Fitting a nanobody to an XRE family regulator

A methionine sits in a loop between two glutamates, a greasy side chain with a negative charge on either side. It is the landmark of this site on our target, an XRE family transcriptional regulator from Alphaproteobacteria.

Target sequence: MEIREIFAHNLRAARQARGLSQEELAHRADIDRTYISSLERRVYGASIDVVDRLASVLEMEASDLLKRPTVGNRLPSAEPPKPDK

The binder is a 120-residue nanobody that starts as: QVQLVESGGGLVQAGGSLRLSCAASGFTFDPVNMNWFRRAPGKEREFVAAITRSGGRTFYTDSVQGRFTISRDHAKNTVSLQMNSLRPEDTAVYYCAAYSSVGGEFYHYWGQGTRVTVSA

Here is the predicted structure of the unmutated complex.
């Protein structure tokens, strides 16, 4: 998996886990929504500064957005009801 | 099984301090971040503070900036929230939460909450 694919995947997954639309993420990061869409579709590569800015909005380390997805053990899925039950 | 267990809540007078702790267990990999949220009576849950996996970045909501400090102890697998200069407005149930990444998917985990009451 190439780095652009890794970044696009992690960006989309992290954004969705936070419940953010592309527009909401773009607003918080002060980045054009079309650019966010292009990053997630792997049309563009991001500068180091853009990766860092997105990681900051997502409250993550930039390295975690660039980390190769691991094949790991199954975690409790989102299929069960939310933890406030 | 992933578990997050909060402790350290209680009753304190305005201007006082409390330290909350959250013990985390059952993660295959360290969570991407760990954080605190709170729910005041009659209000929705709001973000309070977050700390990244390495502890290199911390984040705070404006109303607690400079008063609360989030920290992490990797040896004990705990996250703490030191709350100083407490105000009645800080009265809430405080929840520990974690985001974990496995296989490129992010999973959101929550604790049960610990109650903090700040009297005038």
């Amino acid at each position: 998996m190439e780095i652009r694919e890794i970044f696009a995947h992690n960006l989309r997954a992290a954004r969705q886990a936070r419940g953010l639309s592309q527009e909401e993420l773009a607003h918080r990061a002060d980045i054009d929504r079309t650019y966010i869409s292009s990053l997630e579709r792997r049309v563009y590569g991001a500068s180091i500064d853009v990766v860092d800015r997105l990681a900051s909005v997502l409250e993550m380390e930039a390295s975690d957005l660039l980390k190769r997805p691991t094949v790991g053990n199954r975690l409790p899925s989102a299929e069960p009801p939310k933890p406030d039950k | 099984q992933v578990q997050l267990v909060e402790s350290g809540g209680g009753l304190v007078q305005a201007g006082g301090s409390l330290r909350l702790s959250c013990a985390a267990s059952g993660f295959t990999f360290d969570p991407v971040n760990m954080n605190w949220f709170r729910r005041a009576p009659g209000k929705e849950r709001e973000f309070v503070a977050a700390i990244t996996r390495s502890g290199g970045r911390t984040f705070y909501t404006d109303s607690v900036q400079g008063r609360f400090t989030i920290s992490r102890d990797h040896a004990k697998n705990t996250v703490s929230l030191q709350m100083n200069s407490l105000r009645p407005e800080d009265t809430a149930v405080y929840y520990c939460a974690a985001y974990s990444s496995v296989g490129g998917e992010f999973y959101h985990y929550w604790g049960q909450g610990t109650r903090v009451t700040v009297s005038a």

Every structure and outcome here is computed, with no assay behind it. Numbering is sequential along each chain and follows no antibody scheme. Each variant is built on the baseline, meaning the best design so far, and compared with it.

Q: Binder R53, in CDR2, forms salt bridges with target E61 and D64 but lies near the positive K67. Binder Y109, in CDR3, rests against target P76. Does predicted binding rise after R53Y+Y109W?

A: No, it falls, and the variant cannot be placed with confidence. Losing the salt bridges is a plausible cause, though the bulkier tryptophan may contribute.

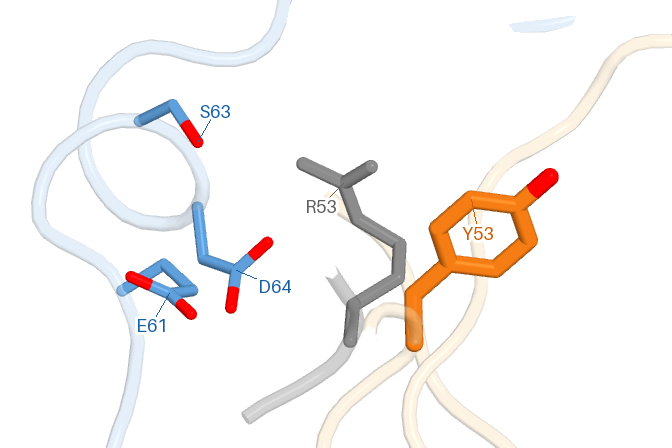
R53Y beside target E61, S63 and D64, with the old side chain in gray, the new one in orange and target residues in blue. These views use one predicted model apiece and draw its polar contacts as dashes; some don't hold up in repeat predictions, and the text doesn't count them.

Q: In CDR3, Y99 lies against target A17 and R18, while S101 has no steady partner. True or false: Y99F+S101V is predicted to favor binding.

A: False; it is predicted to disfavor binding. No reliable pose emerges, so contacts cannot tell us why.

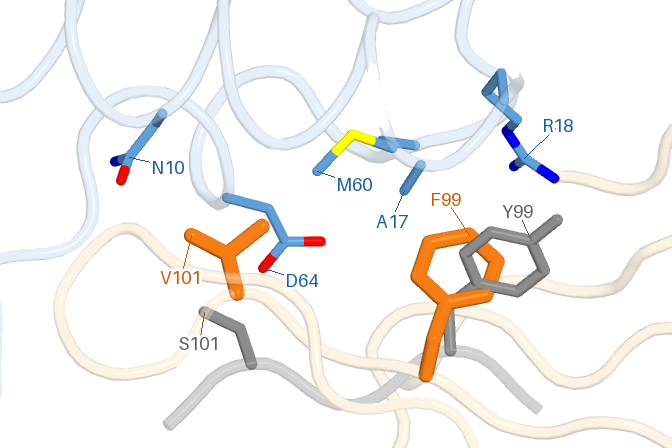
Y99F+S101V with target N10, A17, R18, M60 and D64.

Q: Starting from the same Y99 on the target helix and the same unpartnered S101, does Y99F+S101R weaken the modelled interaction?

A: No, it tightens, and this becomes the baseline. F99 adds contact with target A14 and M60. R101 hydrogen-bonds to target N10 and the D64 backbone, and leans on K67 despite their like charges. Y99F also appears in the previous variant, so the difference between them lies at 101, where arginine offers reach and hydrogen bonds that valine lacks.

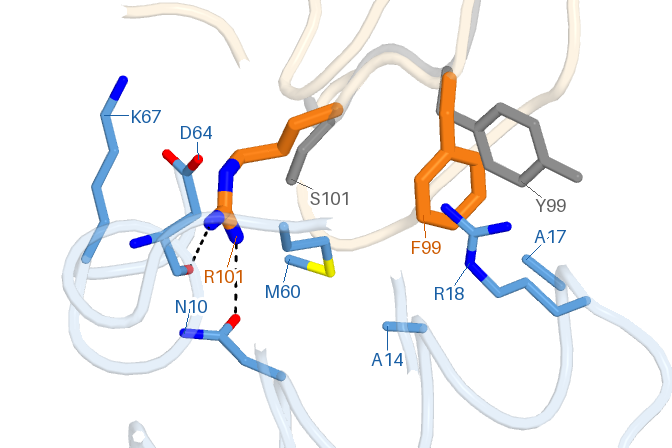
Y99F+S101R with target N10, A14, A17, R18, M60, D64 and K67.

Q: Binder F99 now spans the target helix and M60, and R101 reaches target N10 and D64. What does F99L+R101V do to predicted binding?

A: It weakens it. L99 only grazes target A17, and V101 finds no lasting contact. Lost ring packing and lost hydrogen bonds could both matter.

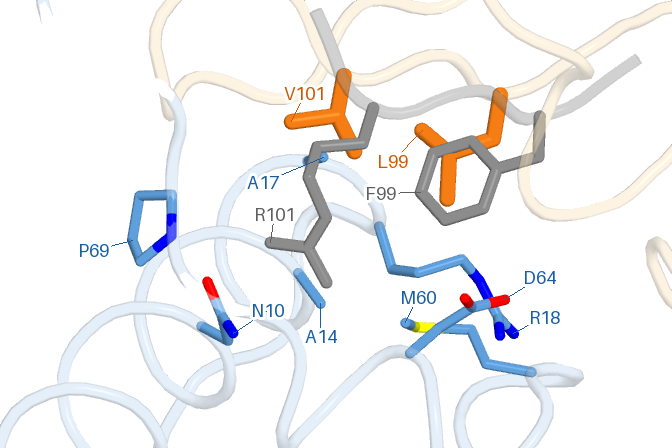
F99L+R101V with target N10, A14, A17, R18, M60, D64 and P69.

Q: T52, in CDR2, nestles against target M60 and E61 and hydrogen-bonds to the latter. Does T52W help or hurt in the model?

A: It hurts badly, leaving no trustworthy pose. A spot that suits a small threonine probably has no room for tryptophan.

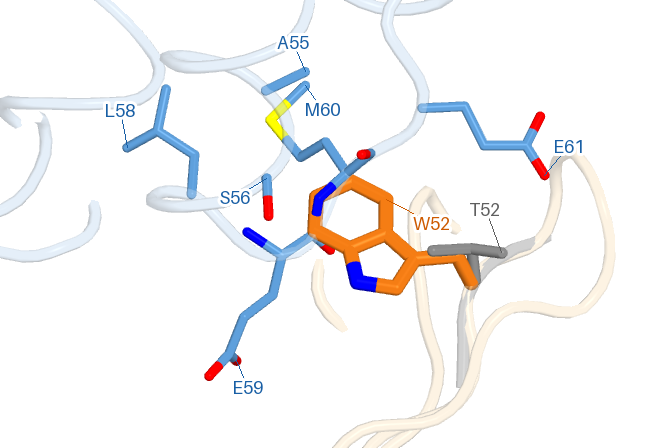
T52W laid onto the earlier pose, near target S56, E59, M60 and E61.

Q: D30, in CDR1, brushes target K67. R57, in CDR2, forms a salt bridge with target D52, touches S56 and bonds to the M60 backbone. Does predicted binding rise after D30W+R57W?

A: No, it falls sharply, and the binder's placement becomes uncertain. R57 has more to lose, making it the likelier cause, but neither change is tested alone.

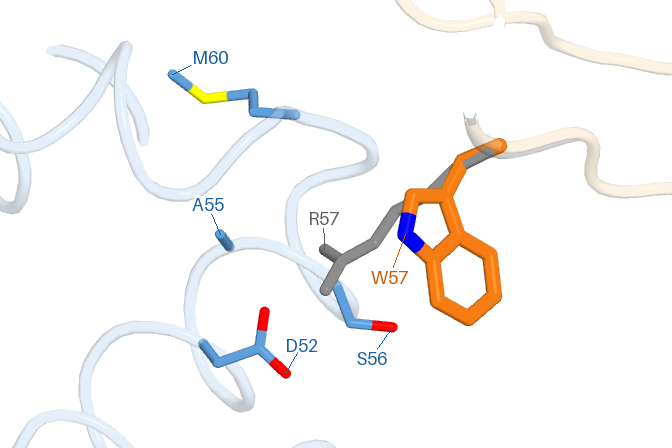
R57W laid onto the earlier pose, with target D52, A55, S56 and M60.

Q: V32, in CDR1, touches target M60 and D64. F106, in CDR3, covers target N10, A13, A14 and M60. True or false: V32K+F106T is expected to favor binding.

A: False; it is expected to disfavor binding strongly, and no dependable pose results. Adding a charge and removing a ring likely spoils the nonpolar cover around the methionine.

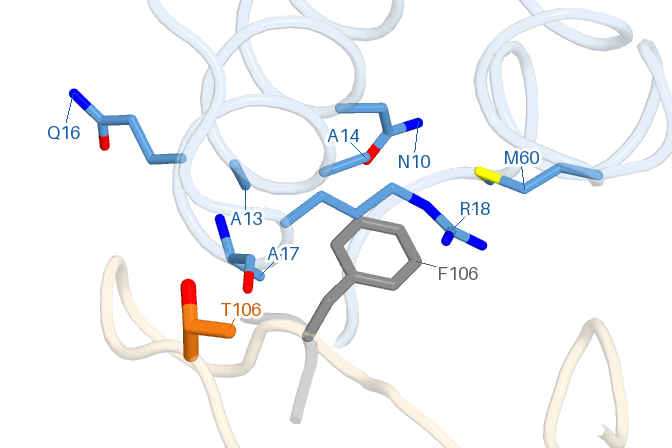
F106T laid onto the earlier pose, near target N10, A13, A14 and M60.

Q: Binder T52 contacts target M60 and E61, while binder R57 pairs with target D52. Does T52N+R57Y weaken the predicted interaction?

A: Yes, greatly, and the model settles on no clear arrangement. Tyrosine cannot replace a salt bridge, and asparagine may fit the threonine's niche poorly.

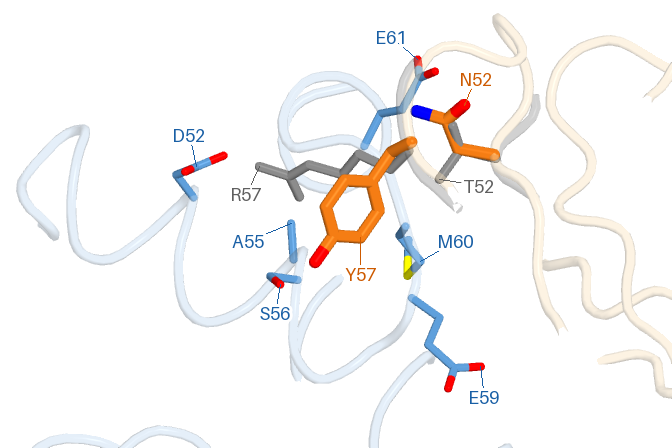
T52N+R57Y laid onto the earlier pose, near target D52, S56, E59, M60 and E61.

Q: F29, in CDR1, makes no consistent contact with the target. What does F29T do to computed binding?

A: It strengthens it, and the change joins the baseline. The contacts do not explain this, since T29 has no steady partner either. Elsewhere, binder R101 no longer sits close to target K67, and binder R57 loses its bond to the target's M60 backbone.

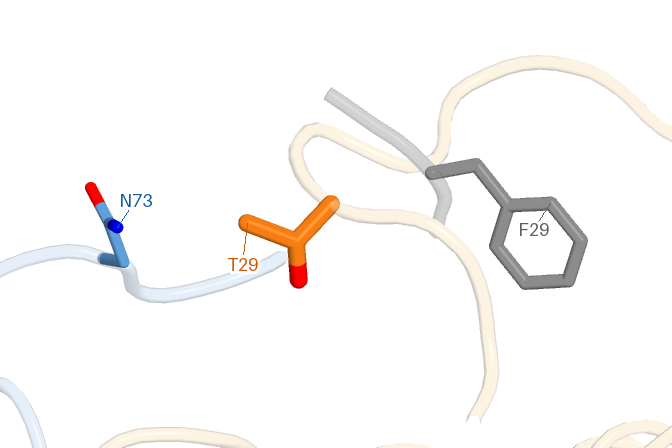
F29T near target N73, with the old binder laid onto the new pose.

Q: In CDR3, R101 bonds to target N10 and the D64 backbone, and H108 leans on target R18. Does R101Q+H108F help or hurt predicted binding?

A: It helps, and both changes carry forward. Q101 keeps the N10 bond and meets target P69, while F108 only skims target A17, R18 and P76. Binder T28, T29 and S100 gain hydrogen bonds to target N73, though F99 slips off M60. Glutamine may suit a spot near target K67 by bonding without a charge, but the credit cannot be divided.

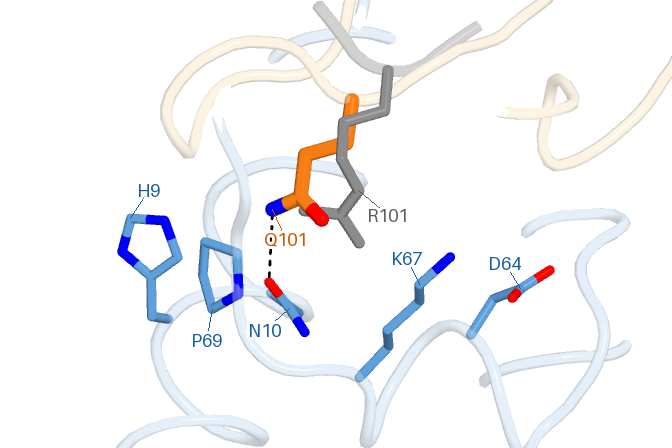
R101Q with target H9, N10, D64, K67 and P69.

Q: Binder T29 now bonds to target N73 through both backbone and side chain. Does predicted binding rise after T29S?

A: No, it stays about flat, so T29 remains. S29 has no stable contact, and binder T28 and S100 also let go of N73. Those bonds apparently count for little.

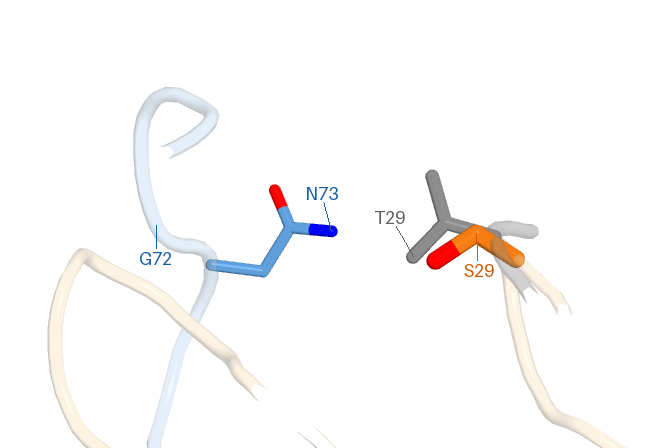
T29S with target G72 and N73.

Q: F27, in CDR1, rests on target N73, and S54, in CDR2, hydrogen-bonds to target E61. True or false: F27L+S54K would favor binding in the model.

A: False; it would disfavor it. L27 loses contact, K54 hardly reaches E61, and binder R53 stops packing against that glutamate, although T52 gains a bond to it. An opposite charge seems no sure substitute for a well-placed serine, but F27L may share the blame.

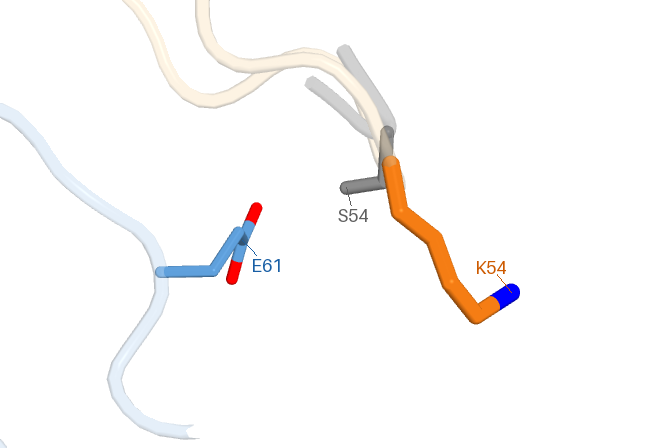
S54K beside target E61.

Q: Binder V32 sits against target M60 and D64. Does V32N weaken the computed interaction?

A: No, it is essentially unaffected, and V32 stays. N32 keeps touching M60 and hydrogen-bonds to D64, while binder F99 regains M60. The new bond may simply offset the cost of taking an amide out of water.

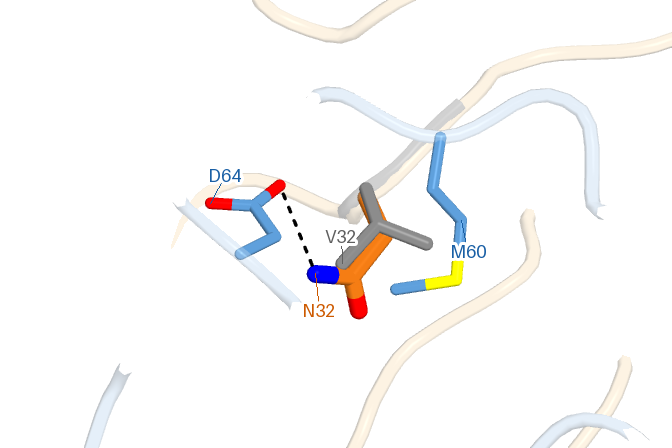
V32N with target M60 and D64.

Q: Binder Y109 lies on target P76 and bonds to the R74 backbone. What does Y109V do to predicted binding?

A: It weakens it. V109 touches target S77 instead. Other binder residues pick up contacts with target R74 and L75, while bonds to N73 disappear. Valine probably cannot replace a ring against proline or a hydroxyl that reaches the backbone.

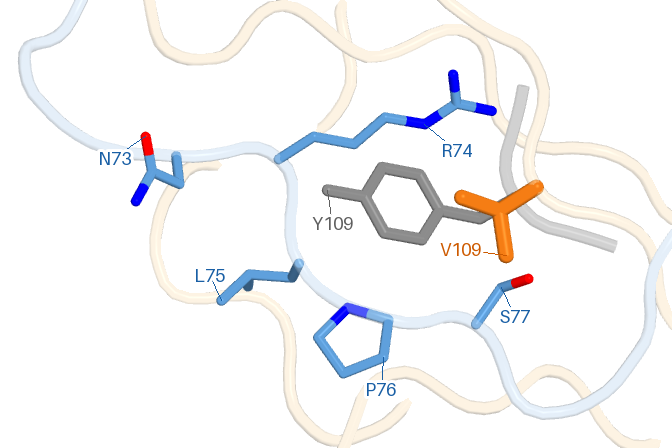
Y109V with target N73, R74, L75, P76 and S77.

Q: Binder T29 bonds to target N73, and F108 lightly brushes target A17, R18 and P76. Does T29F+F108D help or hurt in the model?

A: It hurts a great deal, even though D108 forms a salt bridge with R18 and F29 meets target T70. Undoing the helpful F29T likely contributes, and the aspartate's own effect is unknown.

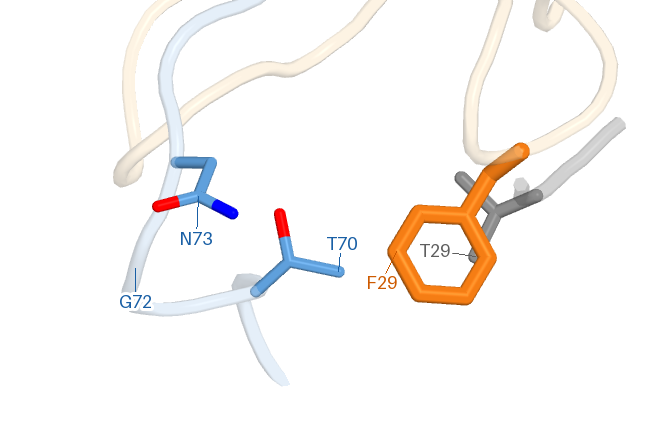
T29F with target T70, G72 and N73.

Q: G55, in CDR2, just grazes target E61, while binder F106 covers target N10, A13, A14 and M60. Does predicted binding rise after G55E+F106Y?

A: No, it holds roughly level, and the baseline stands. Y106 keeps the same partners, suggesting the ring is what matters. E55 gains packing and a backbone bond with E61, perhaps balanced by repulsion between the acids.

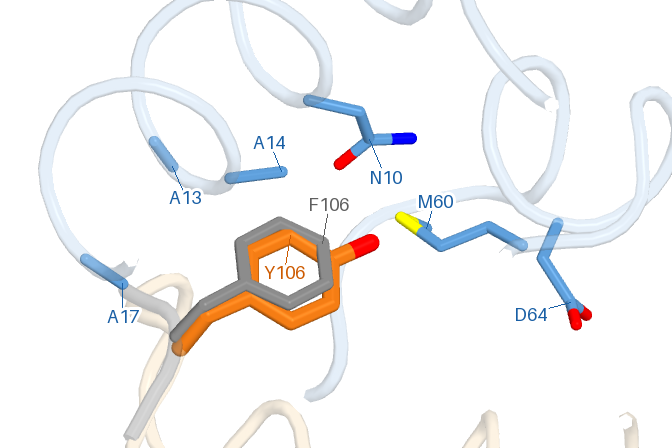
F106Y with target N10, A13, A14, A17, M60 and D64.

Q: T29 in CDR1 and S100 in CDR3 both hydrogen-bond to target N73. True or false: T29I+S100A is predicted to favor binding.

A: False; predicted binding drops steeply. I29 has no steady partner, A100 only brushes target L75, and the pose shifts. Binder V32 leaves target M60 and D64, and binder N33 trades the E59 backbone for D64. Since T29S sheds the N73 bonds harmlessly, altered loop shape and docking seem the likelier cause.

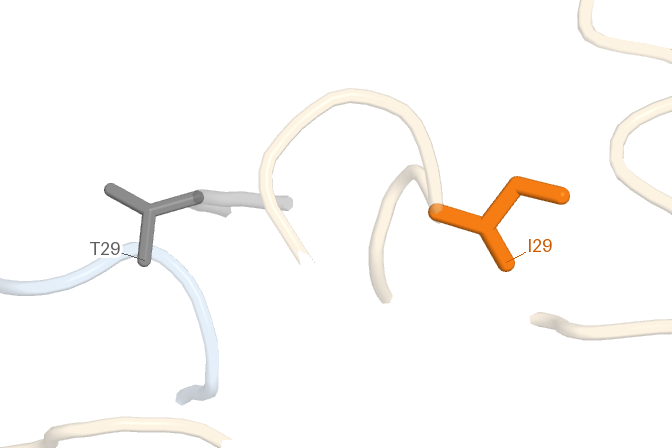
T29I with the old binder laid onto the new pose and no target residue close enough to draw.

The best design carries F29T+Y99F+S101Q+H108F relative to the start. It has a confidently modelled interface and is predicted to bind far better.

Final sequence: QVQLVESGGGLVQAGGSLRLSCAASGFTTDPVNMNWFRRAPGKEREFVAAITRSGGRTFYTDSVQGRFTISRDHAKNTVSLQMNSLRPEDTAVYYCAAFSQVGGEFYFYWGQGTRVTVSA

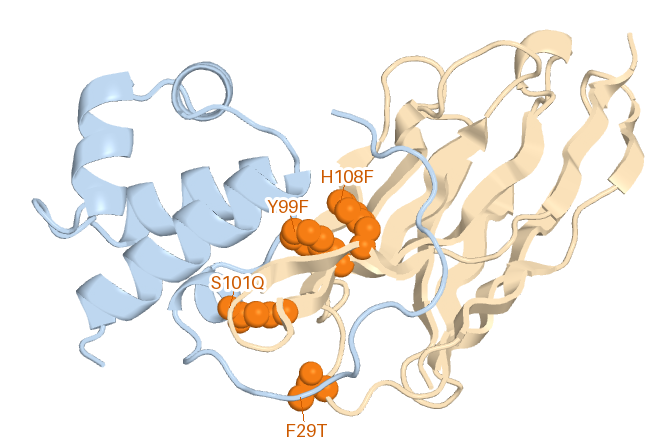
The final complex, with the target in pale blue, the binder in pale orange and side chains that differ from the start as orange spheres.

So what does this target want? Over its A13, A14, A17 and M60, the predictions favor aromatic rings: phenylalanine at binder position 99, and phenylalanine or tyrosine at 106. A compact valine or asparagine fits at 32. For the acidic target residues D52, E61 and D64, they favor keeping binder R53 and R57 alongside the small hydroxyl side chains of T52 and S54, although most of that evidence comes from paired changes.

Elsewhere on the binder, they favor a long hydrogen-bonding side chain at 101 to reach target N10, tyrosine at 109 against target P76, and a small polar residue at 29. They argue against bulk at 52, large hydrophobic residues at 29, valine at 101 or 109, and trading the CDR2 arginines for aromatics. A new salt bridge or hydrogen bond does not by itself promise better predicted binding.